Designing a minibinder for a Sulfobacillus MaoC domain dehydratase

The target is a MaoC domain protein dehydratase from Sulfobacillus, possibly a single domain of the full protein. Its binding site combines an exposed strand with a neighbouring surface of helices and loops.

Target sequence: MTNLADTVGRRSTPYPTEIERGAIRRFAEAVGETDPIFFDVEAARQQGYRDVVAPPTFGISLPRHPIPGLQMVAGLIHGEQSFEWGQPICAGDVITVTDWVESVRQRSGKFGTMTLVTLASEGVNQAGERVFRSESVIIWPEGVA

Starting binder, 63 residues: MFFELKEIKKDPFLIAMLRAMNKAFKEMQKAIKSKGLKESERRLKIKNKDTGEIIPASAKIKK

The two are predicted to dock like this:
């Protein structure tokens, strides 16, 4: 087991995905979106998009490589979540996802010392533009790490 | 954090979080376009109905 603090700055191998209309449709359906721009090419083009557009949080569902030396285990607590929406994702784009350990902090609490790991994720399109960045604060309770 | 679509579908809490974030993004985008407002972040509290836990979340727009 690698010390969690030693993982700060470790990055996953970039993972490219060509975005298909069906992937956008299935995600939009799963989260209850109904706007035609997520489903109908002509509706999306009328709004100025090149093709059907993904809902803002779509990037959270894209595949990615694991961060070396960081193993998710049972008993972890999801403490916080942030999501920053950048340029839109449209069908036909190639989105490359990279994850990394942004920070590791320890905190004393009612259940002992907890380790708070901030995991960052970023998606970049084929033109080098950021389409999203997100952070998750994941808590390792004392004794889990 | 990675959330494969089939896992999202099985997790009502994750669905609720994503829906709340998507709604916040739509409202912020509309406000920016129609009113010229400078608001670029919404802070949210997402309740897990099964455990009662409330997780702070934020939705941000970057241009």

The binder's second strand pairs with target residues Q81 to W85. Its second helix lies across target V31, P56, T57 and F83, while its opening loop runs beside target I60 to R64. Every structure and binding effect here is computed rather than measured. Each step mutates the parent sequence, meaning the best design so far.

Q: Does M17→H + F25→Y reduce how well the binder is predicted to hold onto the target?

A: Yes, the predicted hold is greatly reduced, and the parent sequence stays. Binder M17 rests against target Q81, and binder F25 sits among target P56, T57, F83 and W85. The variant cannot be placed reliably. Added polarity may suit these spots poorly, but neither mutation can be blamed alone.

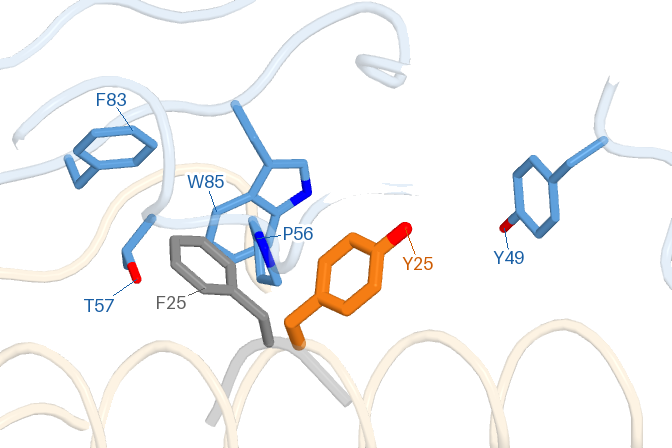
F25→Y, with the old side chain gray, the new one orange, and target Y49, P56, T57, F83 and W85 blue. Only one of the repeated predictions is pictured each time, with dashes for its possible hydrogen bonds; the text goes by what most predictions agree on, which may be fewer bonds.

Q: Is F2→H + P56→K expected to harm binding?

A: No, it is predicted to help, and both mutations are carried forward. Binder H2 adds hydrogen bonds to the backbone of target S61 and L62, where phenylalanine only packs. Binder K56 keeps the backbone bond to target Q81 and adds one to target G79. Proline lacks a backbone NH, so replacing it plausibly extends the strand pairing.

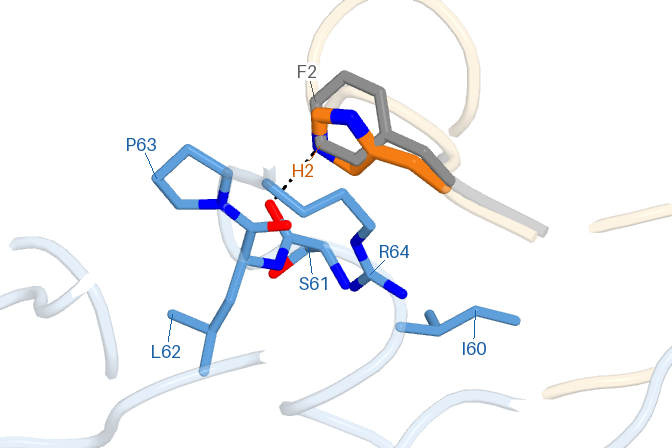
F2→H beside target I60 to R64.

Q: Does the H2→F variant show enhanced predicted affinity over the parent sequence?

A: No, it is comparable, so H2 stays. Phenylalanine gives up the hydrogen bonds but lies against target S61 to R64. This reversal suggests that P56→K supplies most of the previous gain.

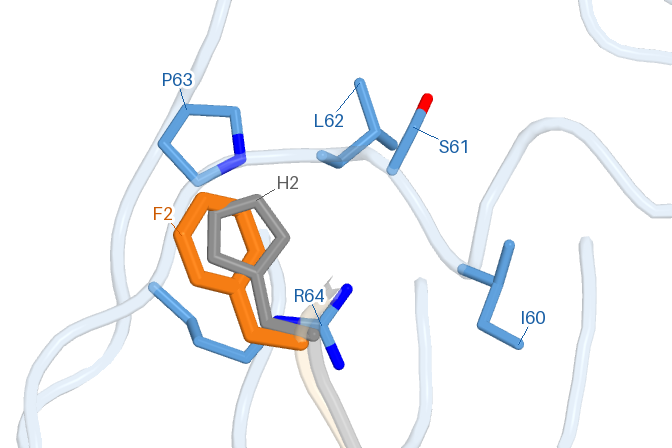
H2→F beside target I60 to R64.

Q: Does L5→N + N22→G loosen the modelled hold?

A: Yes, it loosens, and the pair is dropped. Binder L5 leans on target R26 and F27, which asparagine only grazes. Binder N22 hydrogen-bonds to target E33 and T57, bonds lost with glycine, which also tends to destabilize helices. Either mutation could be responsible.

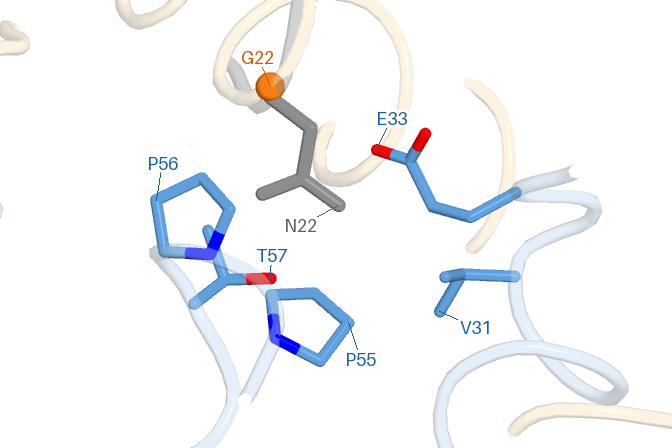
N22→G near target V31, E33, P56 and T57.

Q: Is L18→P + A59→K predicted to be harmful to binding?

A: Yes, very harmful, and neither is kept. Binder L18 nestles against target V31, T57 and I60, whereas binder A59 hardly reaches target F83. The variant has no dependable bound structure. Proline disrupting the second helix is a reasonable guess, though the lysine may contribute.

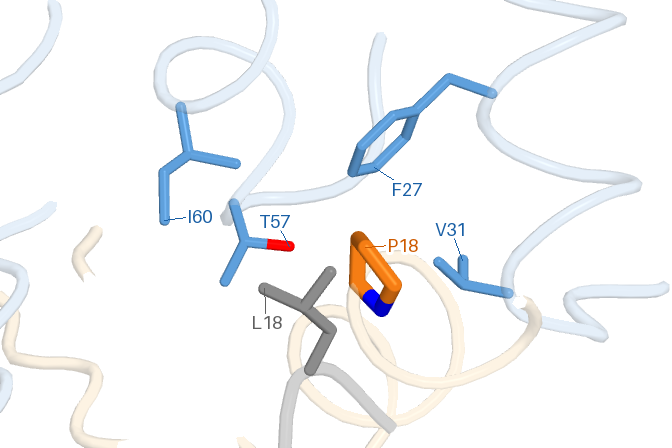
L18→P laid onto the earlier design's pose, near target F27, V31, T57 and I60.

Q: Does H2→Y enhance computed affinity?

A: No, it is comparable, and H2 remains. Like phenylalanine, tyrosine covers target S61 to R64 without histidine's hydrogen bonds. This target loop seems content with any of these rings.

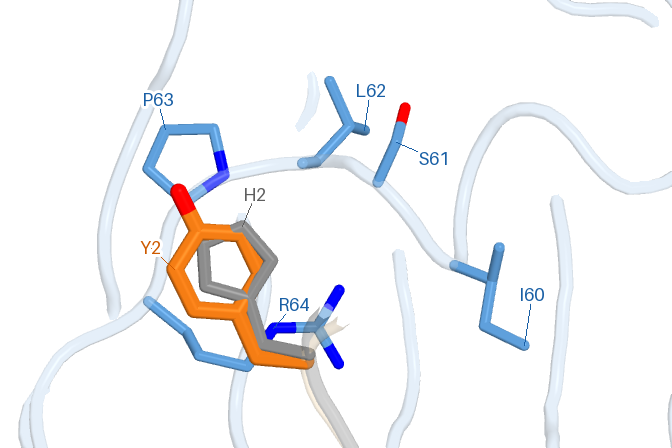
H2→Y beside target I60 to R64.

Q: May I ask whether I55→N weakens the predicted hold?

A: Yes, severely, so I55 stays. Binder I55 packs against target H78 and E80. Asparagine instead hydrogen-bonds to the backbone of target H78, and the neighbouring bond from binder K56 to target G79 disappears. Nonpolar packing probably steadies this end of the strand in a way the new bond cannot.

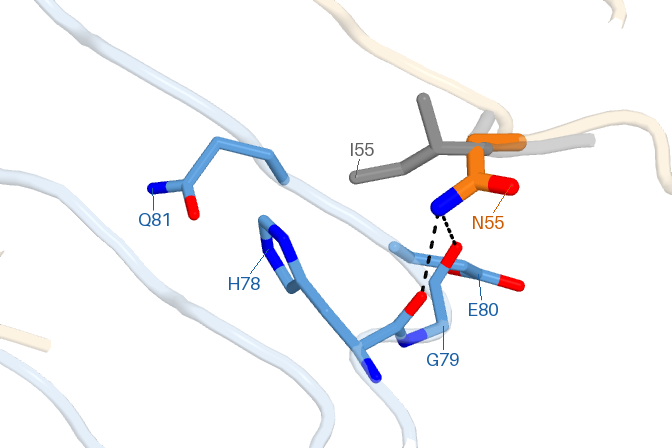
I55→N beside target H78 to Q81.

Q: Is I8→G + K26→Q expected to hurt binding?

A: Yes, it is predicted to hurt, and the pair is discarded. Glycine removes binder I8's contact with target F27. Binder Q26 bonds to target E33, where lysine has no lasting contact, but binder N22 loses its own bond to that glutamate. The new bond may merely replace an old one, leaving the lost packing uncompensated.

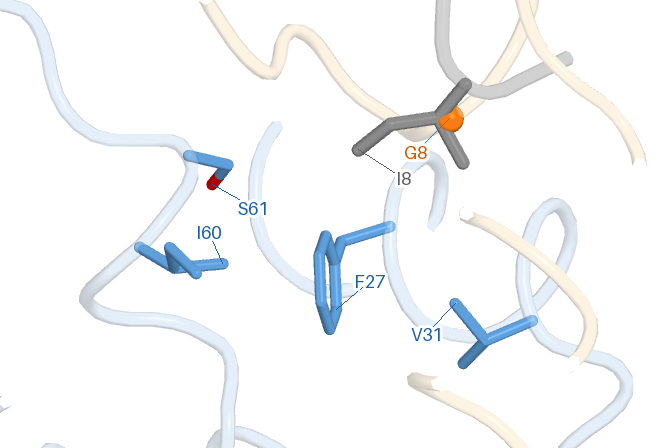
I8→G near target F27, V31, I60 and S61.

Q: Does the K62→V variant show higher predicted affinity than the parent sequence?

A: No, it is similar, and K62 stays. Both side chains lie against target E84, which suggests that a positive charge is not essential here, even beside an acidic residue.

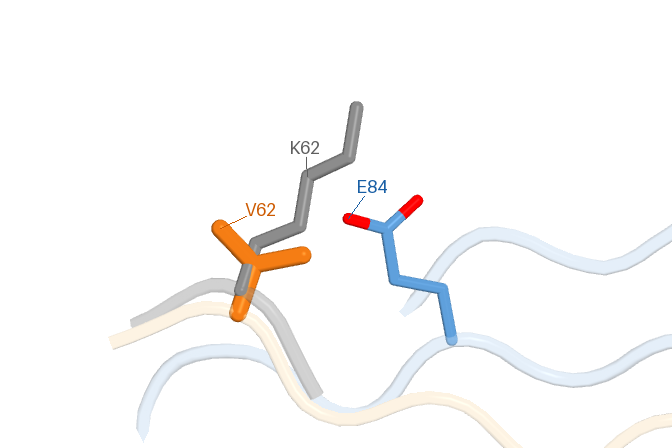
K62→V beside target E84.

Q: Does A57→L reduce the binder's modelled hold?

A: No, the modelled hold becomes firmer, and L57 joins the parent sequence. Like alanine, leucine only brushes target Q81, so its own contacts do not explain the gain. Elsewhere, binder M21 and M28 meet target W85 as binder Q29 and I61 leave it, and binder K56 reaches target E80. Leucine may subtly reseat the helix and strand.

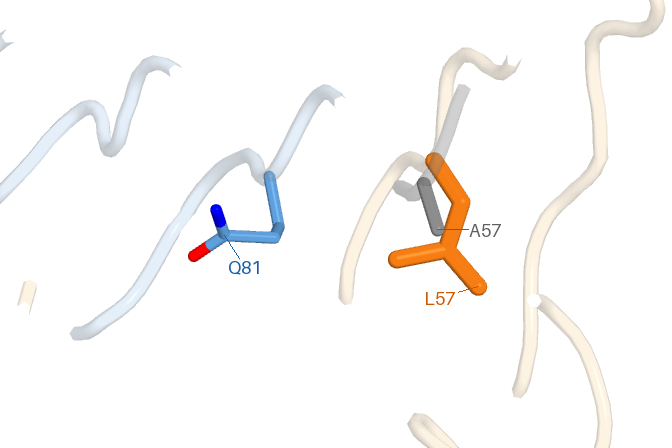
A57→L beside target Q81.

Q: Is L57→F predicted to harm binding?

A: Yes, greatly, so L57 stays. The ring makes fuller contact, touching target Q81 and F83, but binder M1 shifts away from target M72 and I138, and binder H2 loses its bond to target S61. There may be room for leucine here but not for a rigid ring.

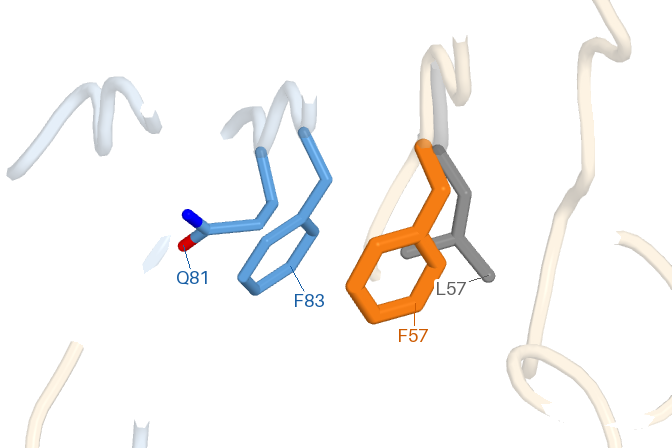
L57→F beside target Q81 and F83.

Q: Does N22→I + F25→M enhance predicted affinity?

A: No, it is sharply diminished, and both are dropped. Binder I22 touches target V31, E33 and P56 but cannot make asparagine's hydrogen bonds. Binder M25 keeps phenylalanine's contacts with target P56 and W85 and adds target F83. The lost polar bonds are the likelier cause, though this step does not isolate them.

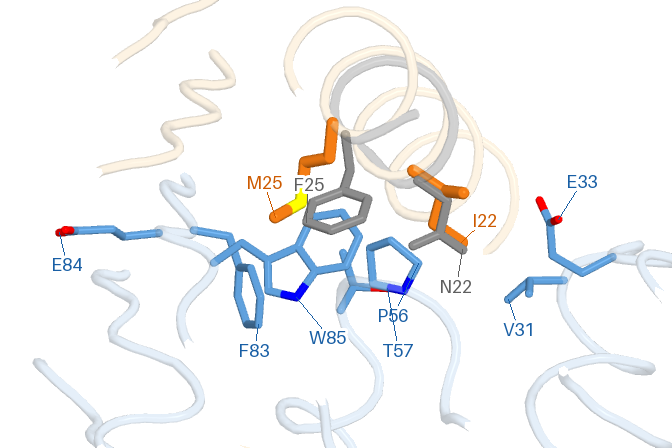
N22→I + F25→M among target E33, P56, T57, F83 and W85.

Q: Does E53→Q + I55→L weaken the computed hold on the target?

A: No, it is essentially unaffected, and the parent sequence stays. Binder Q53 bonds to the backbone of target H78, where glutamate has no stable contact. Binder L55 keeps the packing against target H78 and E80 and adds target G79. Extra contacts need not bring a gain.

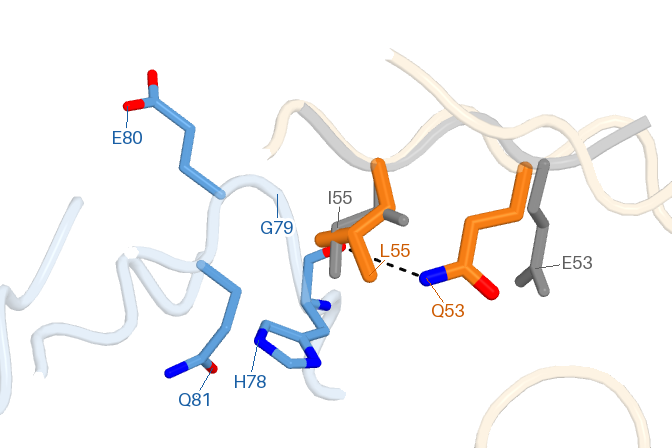
E53→Q + I55→L beside target H78 to Q81.

Q: Is F3→Y expected to be harmful to binding?

A: No, it is predicted to be neutral, and F3 remains. Either residue bonds through its backbone to target I60 and rests against target I60 and H78. Tyrosine adds a hydrogen bond to target H78, which may only repay the cost of taking its hydroxyl out of water.

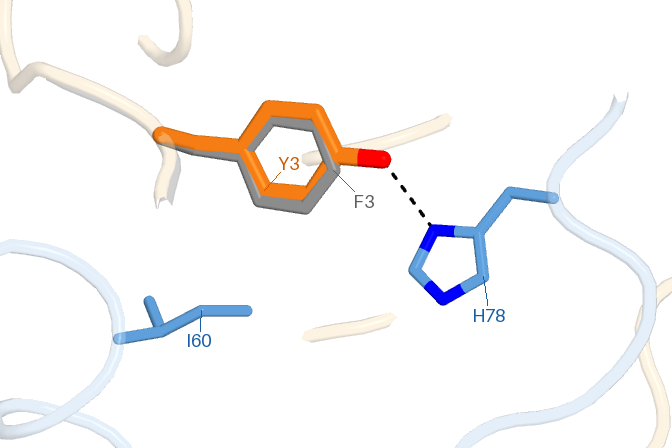
F3→Y near target I60 and H78.

Q: Does the M21→W + I61→L variant show enhanced modelled affinity?

A: No, it is greatly diminished, and neither is kept. Binder W21 adds target T57 and Q81 to methionine's contacts, and binder L61 meets target W85 more fully than isoleucine does. Yet binder M1 and H2 lose the same contacts as with L57→F. Extra bulk in the middle may again disturb the opening loop, though the two mutations are not separated.

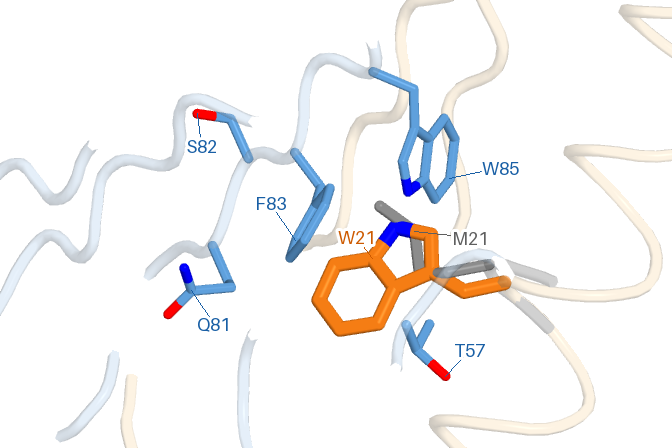
M21→W among target T57, Q81, F83 and W85.

Q: Does F25→H + I55→L reduce the predicted hold?

A: No, it is about the same, and the parent sequence stays. Binder H25 preserves the ring contacts with target P56 and W85, although binder M28 leaves that tryptophan. Binder L55 again covers target H78 to E80. Position 25 apparently accepts some polarity, so any trouble from tyrosine in the first step may reflect its greater length.

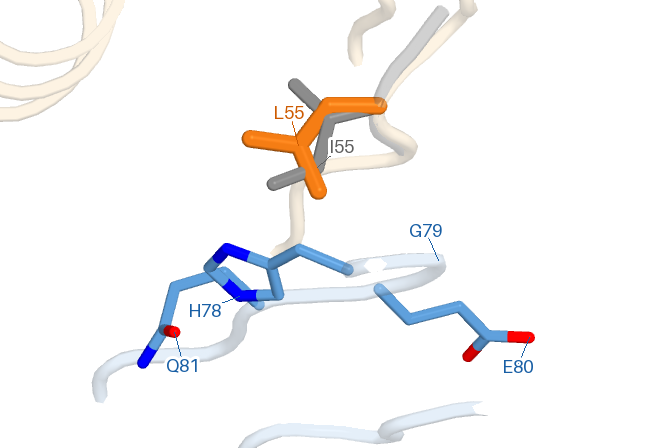
I55→L beside target H78 to Q81.

Q: Is I55→L alone expected to harm binding?

A: No, it is predicted to be neutral, and I55 stays. Leucine retains target H78 and E80 and also touches target G79. Set beside the asparagine result, this suggests that nonpolar character matters more than branching. It also implies that leucine hides no large effect of E53→Q or F25→H.

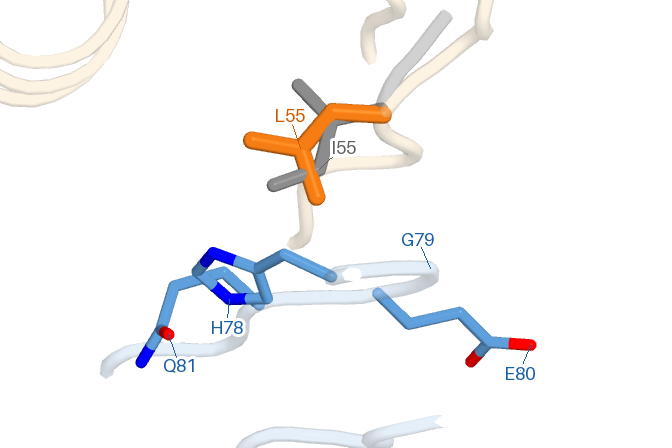
I55→L near target H78, G79, E80 and Q81.

Q: Does M21→L + L57→A improve predicted affinity over the parent sequence?

A: No, it is diminished, and the pair is dropped. Binder L21 touches target T57 in place of methionine's partners, target F83 and W85. Binder A57 grazes target Q81 as leucine does, while binder M28 and A59 lose target W85. Undoing the earlier gain at position 57 could suffice to explain this, so the effect of M21→L is uncertain.

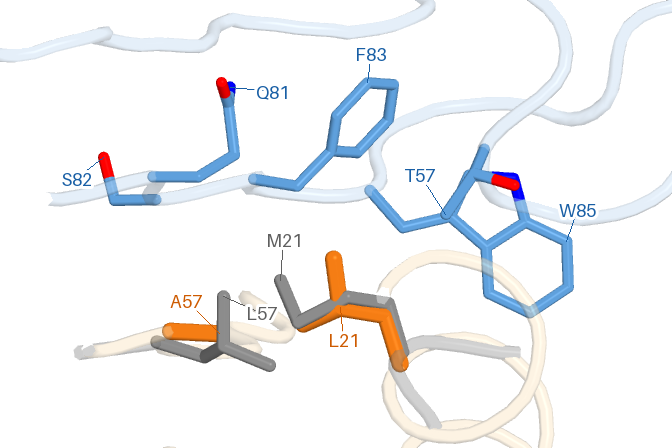
M21→L + L57→A among target T57, Q81, F83 and W85.

The best design overall carries F2→H + P56→K + A57→L. It is predicted to bind far better than the start, and its interface is modelled with confidence.

Final sequence: MHFELKEIKKDPFLIAMLRAMNKAFKEMQKAIKSKGLKESERRLKIKNKDTGEIIKLSAKIKK

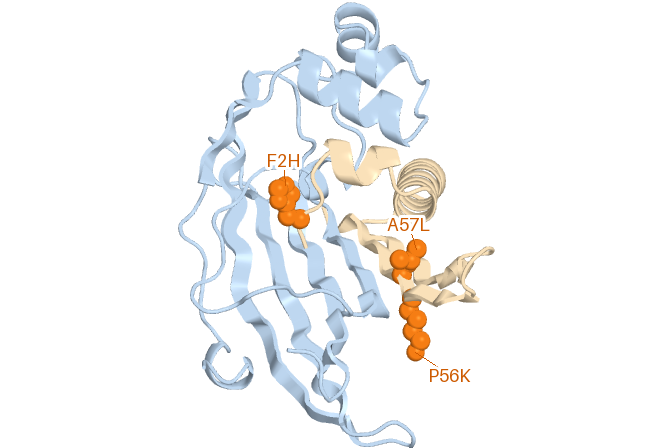
The whole final complex, with the target pale blue, the binder pale orange, and the side chains changed by F2→H + P56→K + A57→L as orange spheres.

The predictions favor a binder strand whose backbone pairs with target G79, Q81, F83 and W85 through binder positions 56, 58, 60 and 62. That strand does best with isoleucine or leucine at 55, lysine rather than proline at 56, and leucine at 57. In the binder's helices, where the evidence comes from paired mutations, they favor keeping nonpolar L5, I8, L18 and M21, a compact ring at 25, and N22 for its hydrogen bonds to target E33 and T57. Binder positions 2 and 3 accept different aromatic rings, and 62 accepts lysine or valine.

The predictions argue against asparagine at binder position 55 and phenylalanine at 57. Less directly, they also disfavor tryptophan at 21 and glycine or proline at the helical contacts. For this target, they reward side chains sized to preserve the strand pairing and the placement of the opening loop over those that simply touch more of the surface.